The surface this nanobody covers is mostly helical and rich in acidic side chains, with a few hydrophobic residues among them and an N-terminal loop alongside. It belongs to a GntR family transcriptional regulator from Lactobacillaceae. Nothing here rests on binding measurements: every structure and every effect is a prediction.

Target sequence: MEFKDNIPIYLQIEDLIRNNIVNNEYHLGDKIPSVRELSLELSVNINTVQKAISNLVDDGIVITKRGQGNFVTEDVSVIDKLRDDQIHEIVEEMYYALSALNLDNDQIISKVKTYIEKKGELKNGKRNRNKGFIIQ

Starting nanobody: EVQLVESGGGLVQAGGSLRLSCAASGFTVGYRRMYWYRQAPGKEREWVAAISRSGTTNYADSVKGRFTISRDNSKNTVYLQMNSLKPEDTAVYYCNVSRNEFLGPGEDYWGQGTQVTVSS

Predicted complex (target, then binder):
């Protein structure tokens, strides 16, 4: 893995772990690799990894079980918020990008709906127009 | 499009204070990790502070205890309160937000910067 210059490595490790939770590489209650394992995998000083883990514990995203290691929280609401924040960012960026092409809200909804219907048709191995999808 | 516009820089005596502002458009600051960086003449740009989506703040050791990052979601603005300023704080200060990694690779978004000059 490559770290960006000018950003503290421990913040990037925190984001890596959050993203692995959001993308389902780690699930609720899963054991996270140990501080030593992460240090070796990422080629990062153990103290830097420990700082990242400690910050995630303080945020309630990671739970330390004494003698067993570090685990993703079992609190569904914490994980849902992480995912919802990412979804918001993605939808927001899409919204402003499409608005910059002079689409109004109804046009944006229409373009997204059409794209999703087309993906559904390709997924089913057919290209046809069915009754409209329910989107959102 | 994403835009970041810094303001509030200026000339201040050592020991003084300044508050920098970063007005954002094209995204909501409350849903992003936001950063302040600075670049002194002849030096590489260095990280100063970060505020997370949840509001957790982090600081470079050189500014810890003197600088405070904050945000006002109603104004879509991030601030850097700089107290007890020293001549070595003289730099151009930049606001930054990272591109969401689930949208694929891309460059971060940067402001144009605001000059801070601390006289002895």
């Amino acid at each position: 893995m490559e770290f960006k210059d000018n950003i503290p490595i421990y913040l990037q490790i925190e984001d890596l772990i959050r993203n692995n939770i959001v993308n389902n590489e780690y699930h609720l209650g899963d054991k996270i690799p140990s501080v030593r394992e992460l240090s070796l995998e990422l080629s990062v000083n153990i103290n830097t990894v420990q700082k990242a883990i400690s910050n995630l514990v303080d945020d309630g995203i990671v739970i330390t079980k004494r003698g067993q290691g570090n685990f993703v929280t079992e609190d569904v609401s914490v994980i849902d918020k992480l995912r919802d924040d990412q979804i918001h960012e993605i939808v927001e960026e899409m919204y402003y990008a499409l608005s910059a092409l002079n689409l109004d809200n109804d046009q944006i909804i229409s373009k997204v709906k059409t794209y999703i219907e087309k993906k559904g048709e390709l997924k089913n191995g057919k290209r046809n127009r069915n009754k409209g999808f329910i989107i959102q | 499009e994403v835009q970041l516009v810094e303001s509030g820089g200026g000339l201040v005596q050592a020991g003084g204070s300044l508050r920098l502002s970063c007005a954002a458009s094209g995204f909501t600051v409350g849903y992003r990790r936001m950063y302040w960086y600075r670049q002194a003449p002849g030096k590489e740009r260095e990280w100063v502070a970060a505020i997370s989506r949840s509001g957790t703040t982090n600081y470079a050791d050189s500014v810890k205890g003197r600088f405070t990052i904050s945000r006002d979601n109603s104004k879509n603005t991030v601030y850097l309160q700089m107290n007890s300023l020293k001549p070595e704080d003289t730099a151009v200060y930049y606001c930054n937000v990272s591109r969401n990694e689930f949208l694929g690779p891309g460059e971060d978004y940067w402001g144009q910067g605001t000059q801070v000059t601390v006289s002895s």

Numbering runs sequentially along each chain, not by an antibody scheme. At the start, CDR1 faces target D85, H88, E89, E92 and E93 and also reaches E14 and D15. CDR3 lies against target N19, V22, N23 and the Q86 to E93 stretch, while framework residues Y37 and W47 meet the target loop at N6 and P8. Each variant is compared with the parent sequence, meaning the best design so far.

Y31->N/N100->M makes predicted affinity much lower. In the parent, Y31 of CDR1 rests against target D85 and H88, and N100 of CDR3 hydrogen-bonds to target Q86 and E89. The variant has no reliable modelled pose, and neither substitution can be blamed individually.

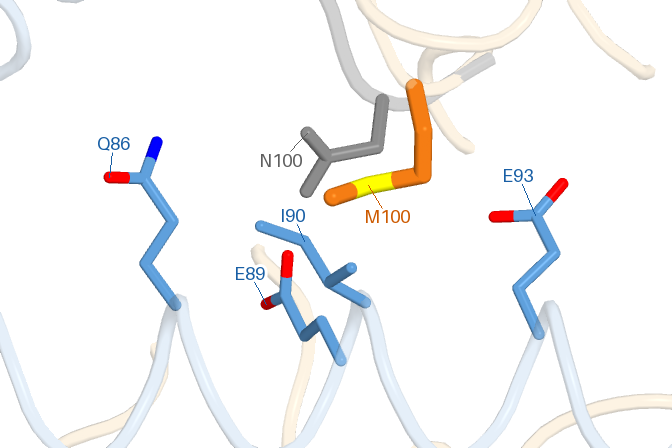
N100->M beside target Q86, E89, I90 and E93, with the old side chain gray, the new one orange and target residues blue. Each close-up shows one of several predicted models, with close polar atoms joined by dashes; the text follows the consensus of the predictions, so the two can differ.

Y31->H/R32->H also underperforms badly in silico. Binder R32 normally lies along target E89 and forms salt bridges with it and E93. Histidine is shorter and mostly neutral, so it probably replaces that arrangement poorly, but the pose is uncertain and the two substitutions cannot be separated.

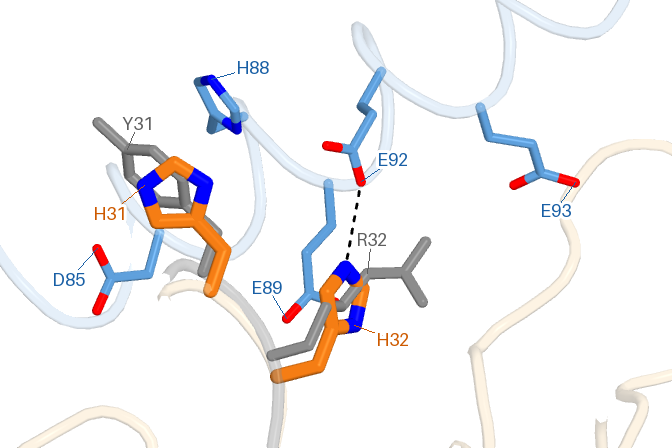
Y31->H/R32->H with target D85, H88, E89, E92 and E93.

With E101->N, predicted affinity decreases. This CDR3 glutamate touches and hydrogen-bonds to target N19. Asparagine can hydrogen-bond too, but is shorter and uncharged, so reach may matter; no dependable pose is available to check.

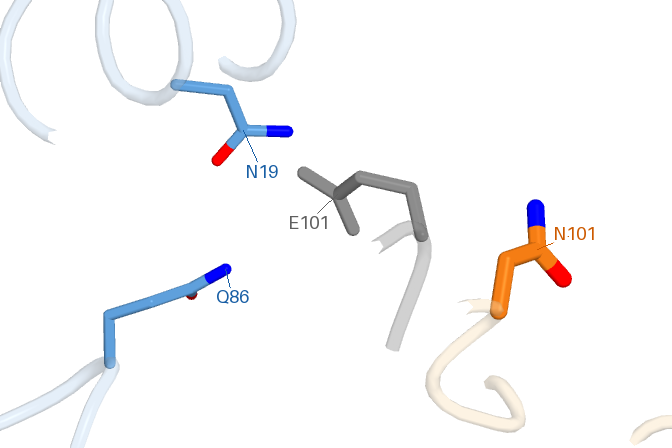
E101->N near target N19 and Q86.

Y31->K leaves predicted affinity about the same, and the parent stays. Lysine keeps the packing against target H88 but not D85, suggesting that its aliphatic stem can partly stand in for the ring. Elsewhere, binder F102 gains target I90, while binder D108 and Y109 lose their links to target K4 and E93.

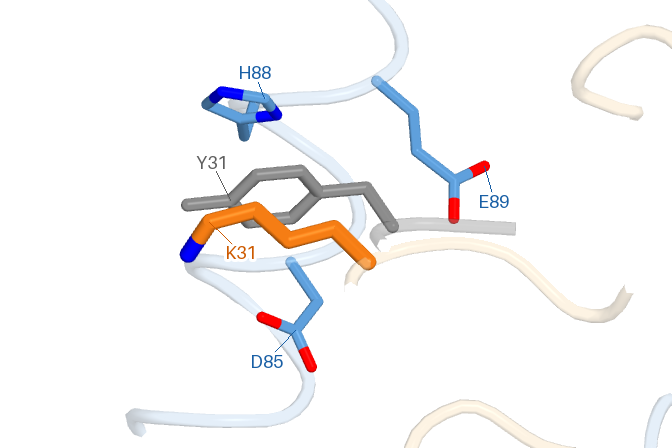
Y31->K facing target D85, H88 and E89.

N100->Y sharply decreases predicted affinity. A compact amide that bonds to target Q86 and E89 becomes a large ring, and the binder can no longer be placed with confidence. Limited room against this helix is a plausible cause.

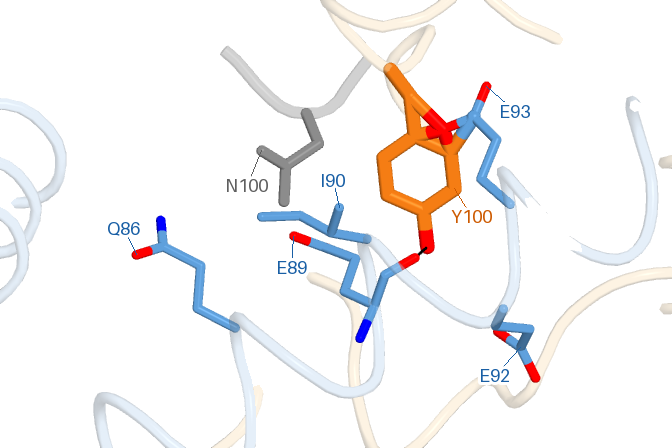
N100->Y among target Q86, E89, I90, E92 and E93.

R53->E performs on a par with the parent in silico and is not kept. This CDR2 position trades a salt bridge with target E89 for glancing contact with target R18, L82 and D85. Since even charge reversal is tolerated, that bridge probably contributes little overall.

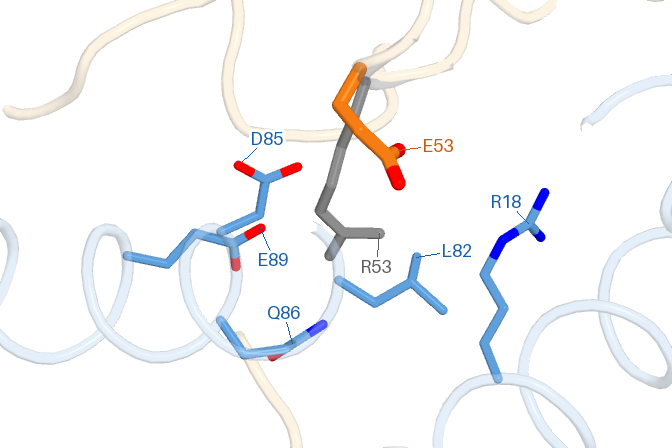
R53->E with target R18, L82, D85 and E89.

For R33->E, predicted affinity is lower. Binder R33, in CDR1, pairs with target E14 and D15, despite sitting near the positive target R18. The variant's pose is unresolved, but glutamate would presumably face repulsion from those acids that outweighs any attraction to R18.

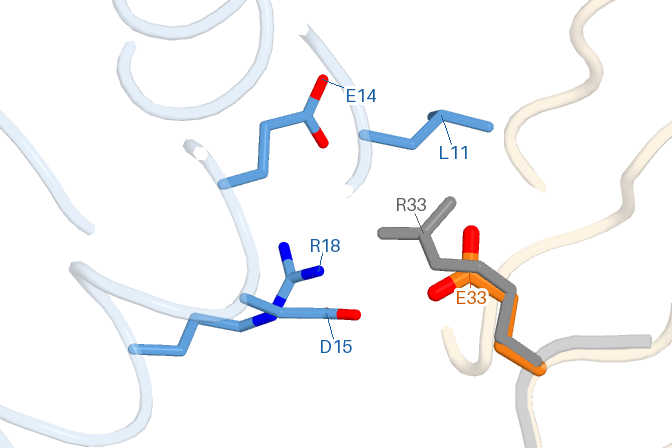
R33->E beside target L11, E14, D15 and R18.

F102->W underperforms by a wide margin in silico. The CDR3 phenylalanine nestles against target N19, V22, N23 and Q86. Tryptophan gives no trustworthy pose, and its larger ring system may simply not fit there.

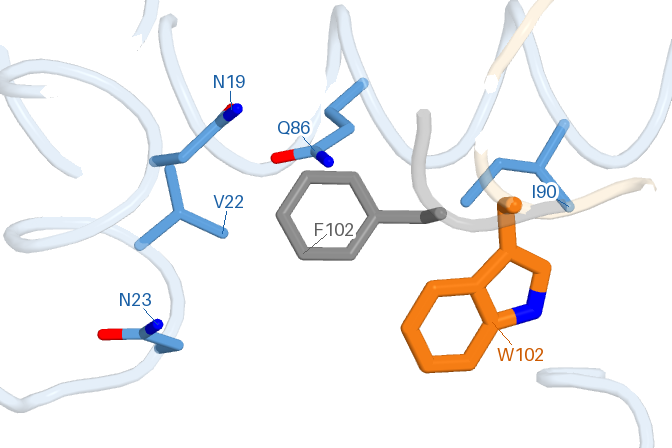
F102->W with target N19, V22, N23, Q86 and I90.

Predicted affinity is far lower for F102->G/D108->N as well. These CDR3 substitutions remove both the phenyl ring and the charge that pairs with target K4. Either loss, or the added flexibility of glycine, could explain why no convincing complex emerges.

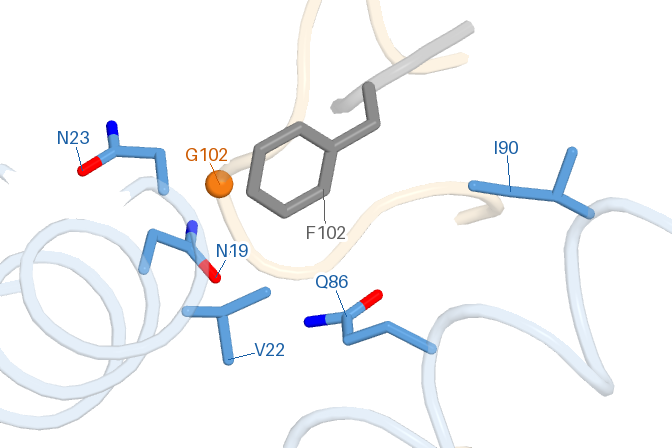
F102->G laid onto the parent's pose, near target N19, V22, N23, Q86 and I90.

L103->K brings a large decrease in predicted affinity. Leucine in CDR3 covers target I90 and lies against E93. Lysine might seem a good partner for that glutamate, but it yields no reliable pose, so nonpolar cover for I90 is likely the more useful role.

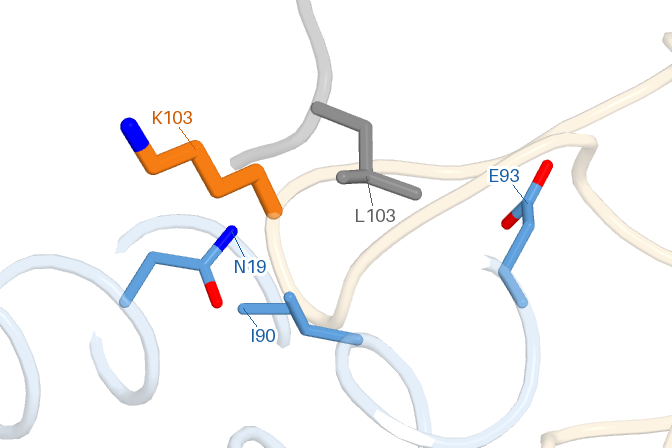
L103->K overlaid on the parent's pose, with target N19, I90 and E93.

G106->L leaves predicted affinity essentially unchanged and is not carried forward. Neither residue makes lasting target contact from this CDR3 position. Binder R99 and N100 gain packing on target E93 and I90 respectively, and binder R32 loses its bridge to E93, with no evident net effect.

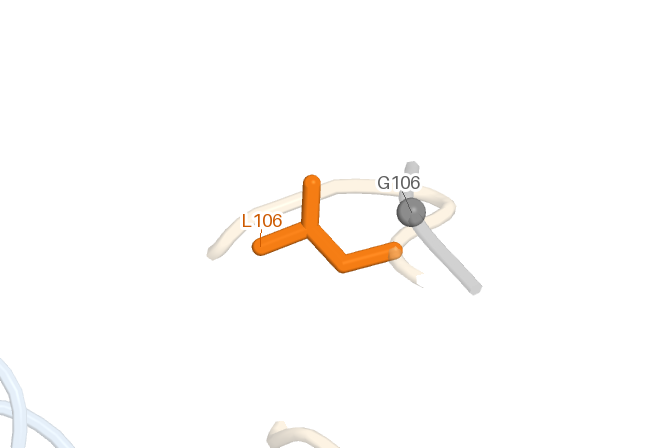
G106->L, with no target residue close enough to draw.

G26->M/R53->S increases predicted affinity and becomes the parent sequence. In CDR1, methionine packs against target Y96, which glycine only grazed. In CDR2, serine exchanges the salt bridge to target E89 for a hydrogen bond to target D85. A flexible nonpolar chain suits an aromatic ring, and a hydroxyl suits a carboxylate, but the credit cannot be divided.

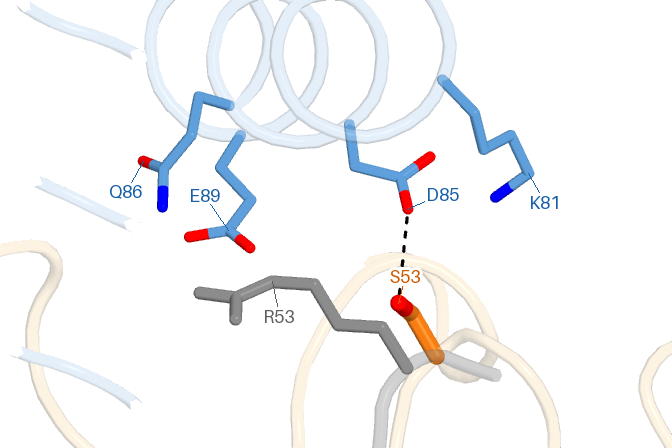
R53->S near target K81, D85, Q86 and E89.

On this new parent, R32->Y gives much lower predicted affinity. Tyrosine still lies against target E89 and adds a hydrogen bond to target E92, but the E89 salt bridge goes. CDR3 also loses contacts: N100 with target Q86, and E101 and F102 with target N19. The rigid ring may be shifting how the binder sits.

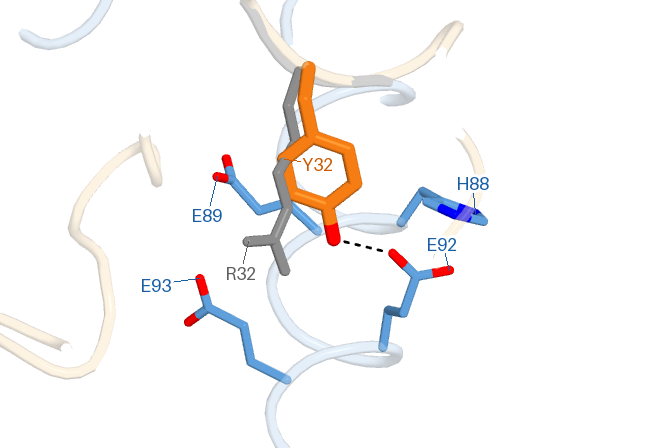
R32->Y with target H88, E89, E92 and E93.

R32->K roughly matches the parent in silico, so arginine stays. Lysine reproduces both the packing and the salt bridge at target E89, which implies that the guanidinium group itself is dispensable.

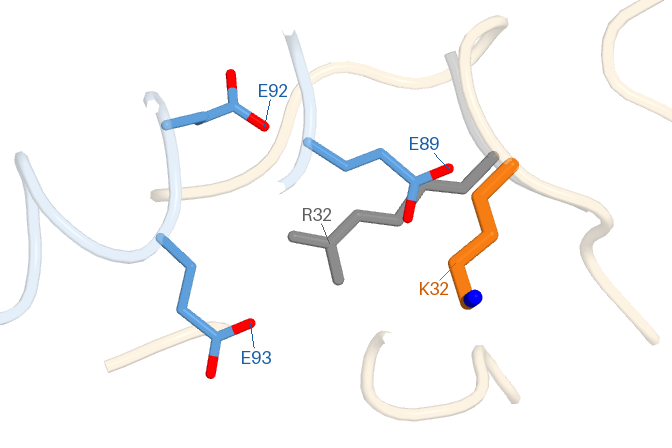
R32->K beside target E89, E92 and E93.

Predicted affinity decreases with Y31->W. Tryptophan meets target D85 and H88 just as tyrosine does, so the contacts do not explain the loss.

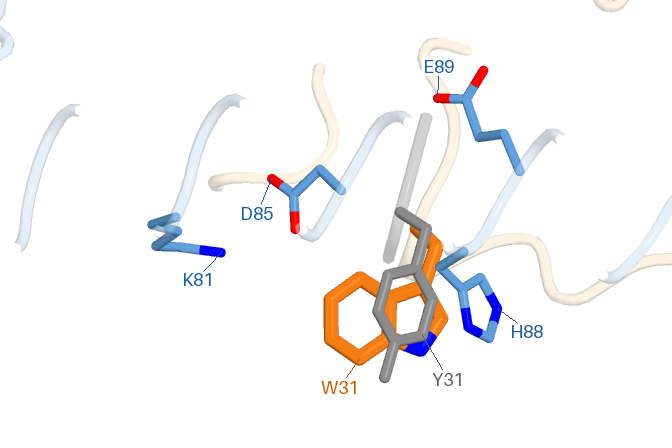
Y31->W facing target K81, D85, H88 and E89.

N100->P outperforms the parent in silico and is kept. Proline gives up the hydrogen bonds to target Q86 and E89 and only brushes the latter. Around it, binder F102 moves its packing from target N19 and V22 to E89 and I90, binder E101 loses its bond to N19, and binder S98 gains one to target K4. The benefit is probably indirect, with a compact, rigid residue shaping CDR3 so that its neighbours sit better.

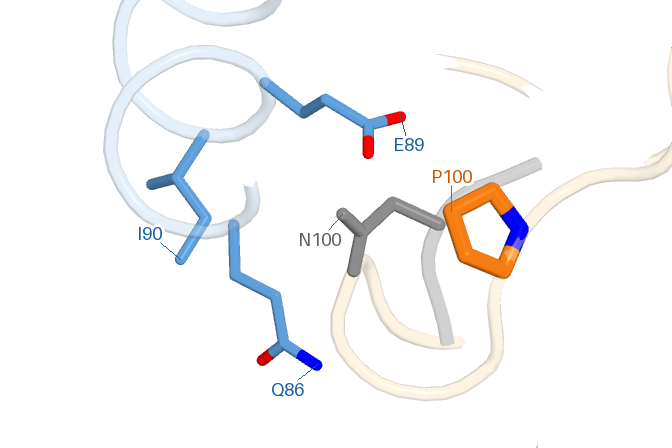
N100->P near target Q86, E89 and I90.

With R32->L, predicted affinity is higher again, and this variant becomes the parent. Leucine keeps the packing on target E89 without the salt bridge, and binder T28 now also rests on target H88. This suggests that the useful part of arginine and lysine was their hydrocarbon stem, which leucine supplies without the cost of partly burying a charge.

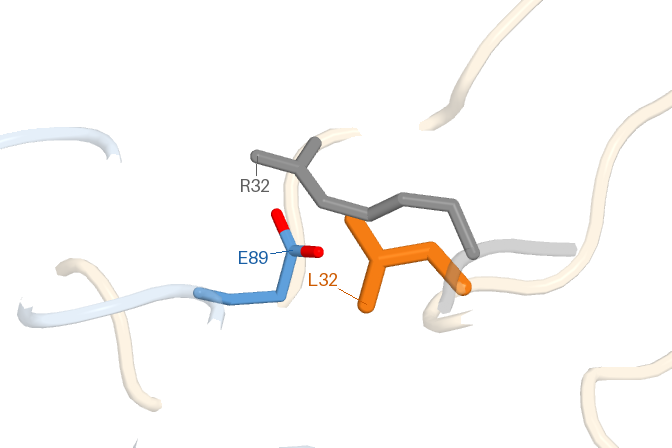
R32->L next to target E89.

L32->N decreases predicted affinity steeply, so leucine is retained. Asparagine is similar in size but polar, and the complex is no longer modelled with confidence. That fits a need for aliphatic contact with target E89.

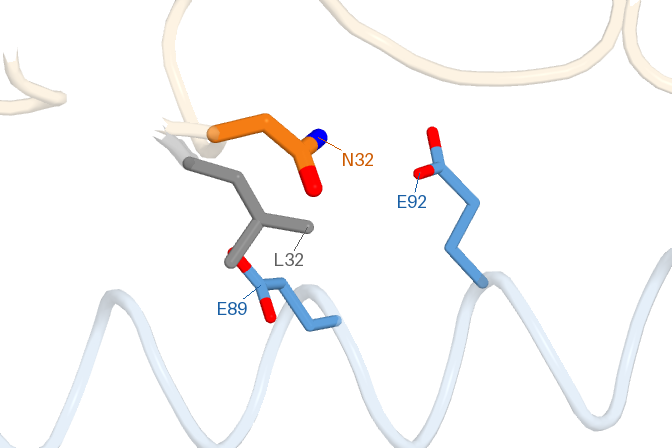
L32->N with target E89 and E92.

The best design overall carries G26->M/R32->L/R53->S/N100->P. Its predicted affinity is far higher than that of the starting nanobody, and its interface is modelled with confidence.

Final sequence: EVQLVESGGGLVQAGGSLRLSCAASMFTVGYLRMYWYRQAPGKEREWVAAISSSGTTNYADSVKGRFTISRDNSKNTVYLQMNSLKPEDTAVYYCNVSRPEFLGPGEDYWGQGTQVTVSS

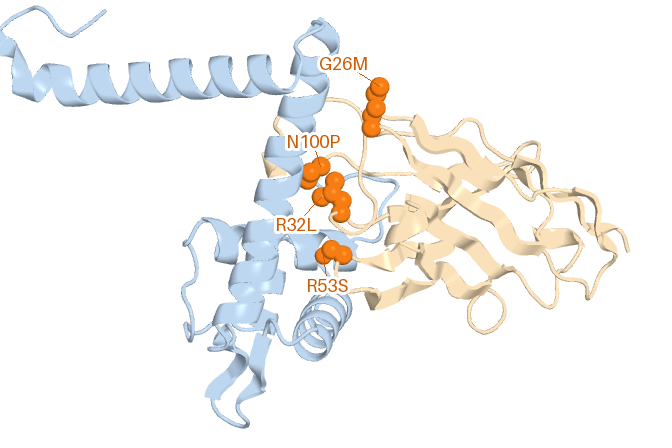
The whole final complex, with the target pale blue, the binder pale orange and side chains that differ from the start as orange spheres.

For all its acidity, the predictions favor meeting the target's D85 to Y96 stretch largely with well-fitted nonpolar side chains. On the binder, that means an aliphatic residue at 32 against target E89, phenylalanine at 102 and leucine at 103 around target I90, and proline at 100, probably to shape the loop. Tyrosine at 31 suits target H88, with lysine tolerated. Methionine at 26 and serine at 53 are favored as a pair, reaching target Y96 and D85.

Positive charge looks useful at binder position 33, opposite target E14 and D15, but dispensable at 32 and 53. The predictions argue against tryptophan at 31 or 102, tyrosine at 32 or 100, asparagine at 32 or 101, glutamate at 33 and lysine at 103.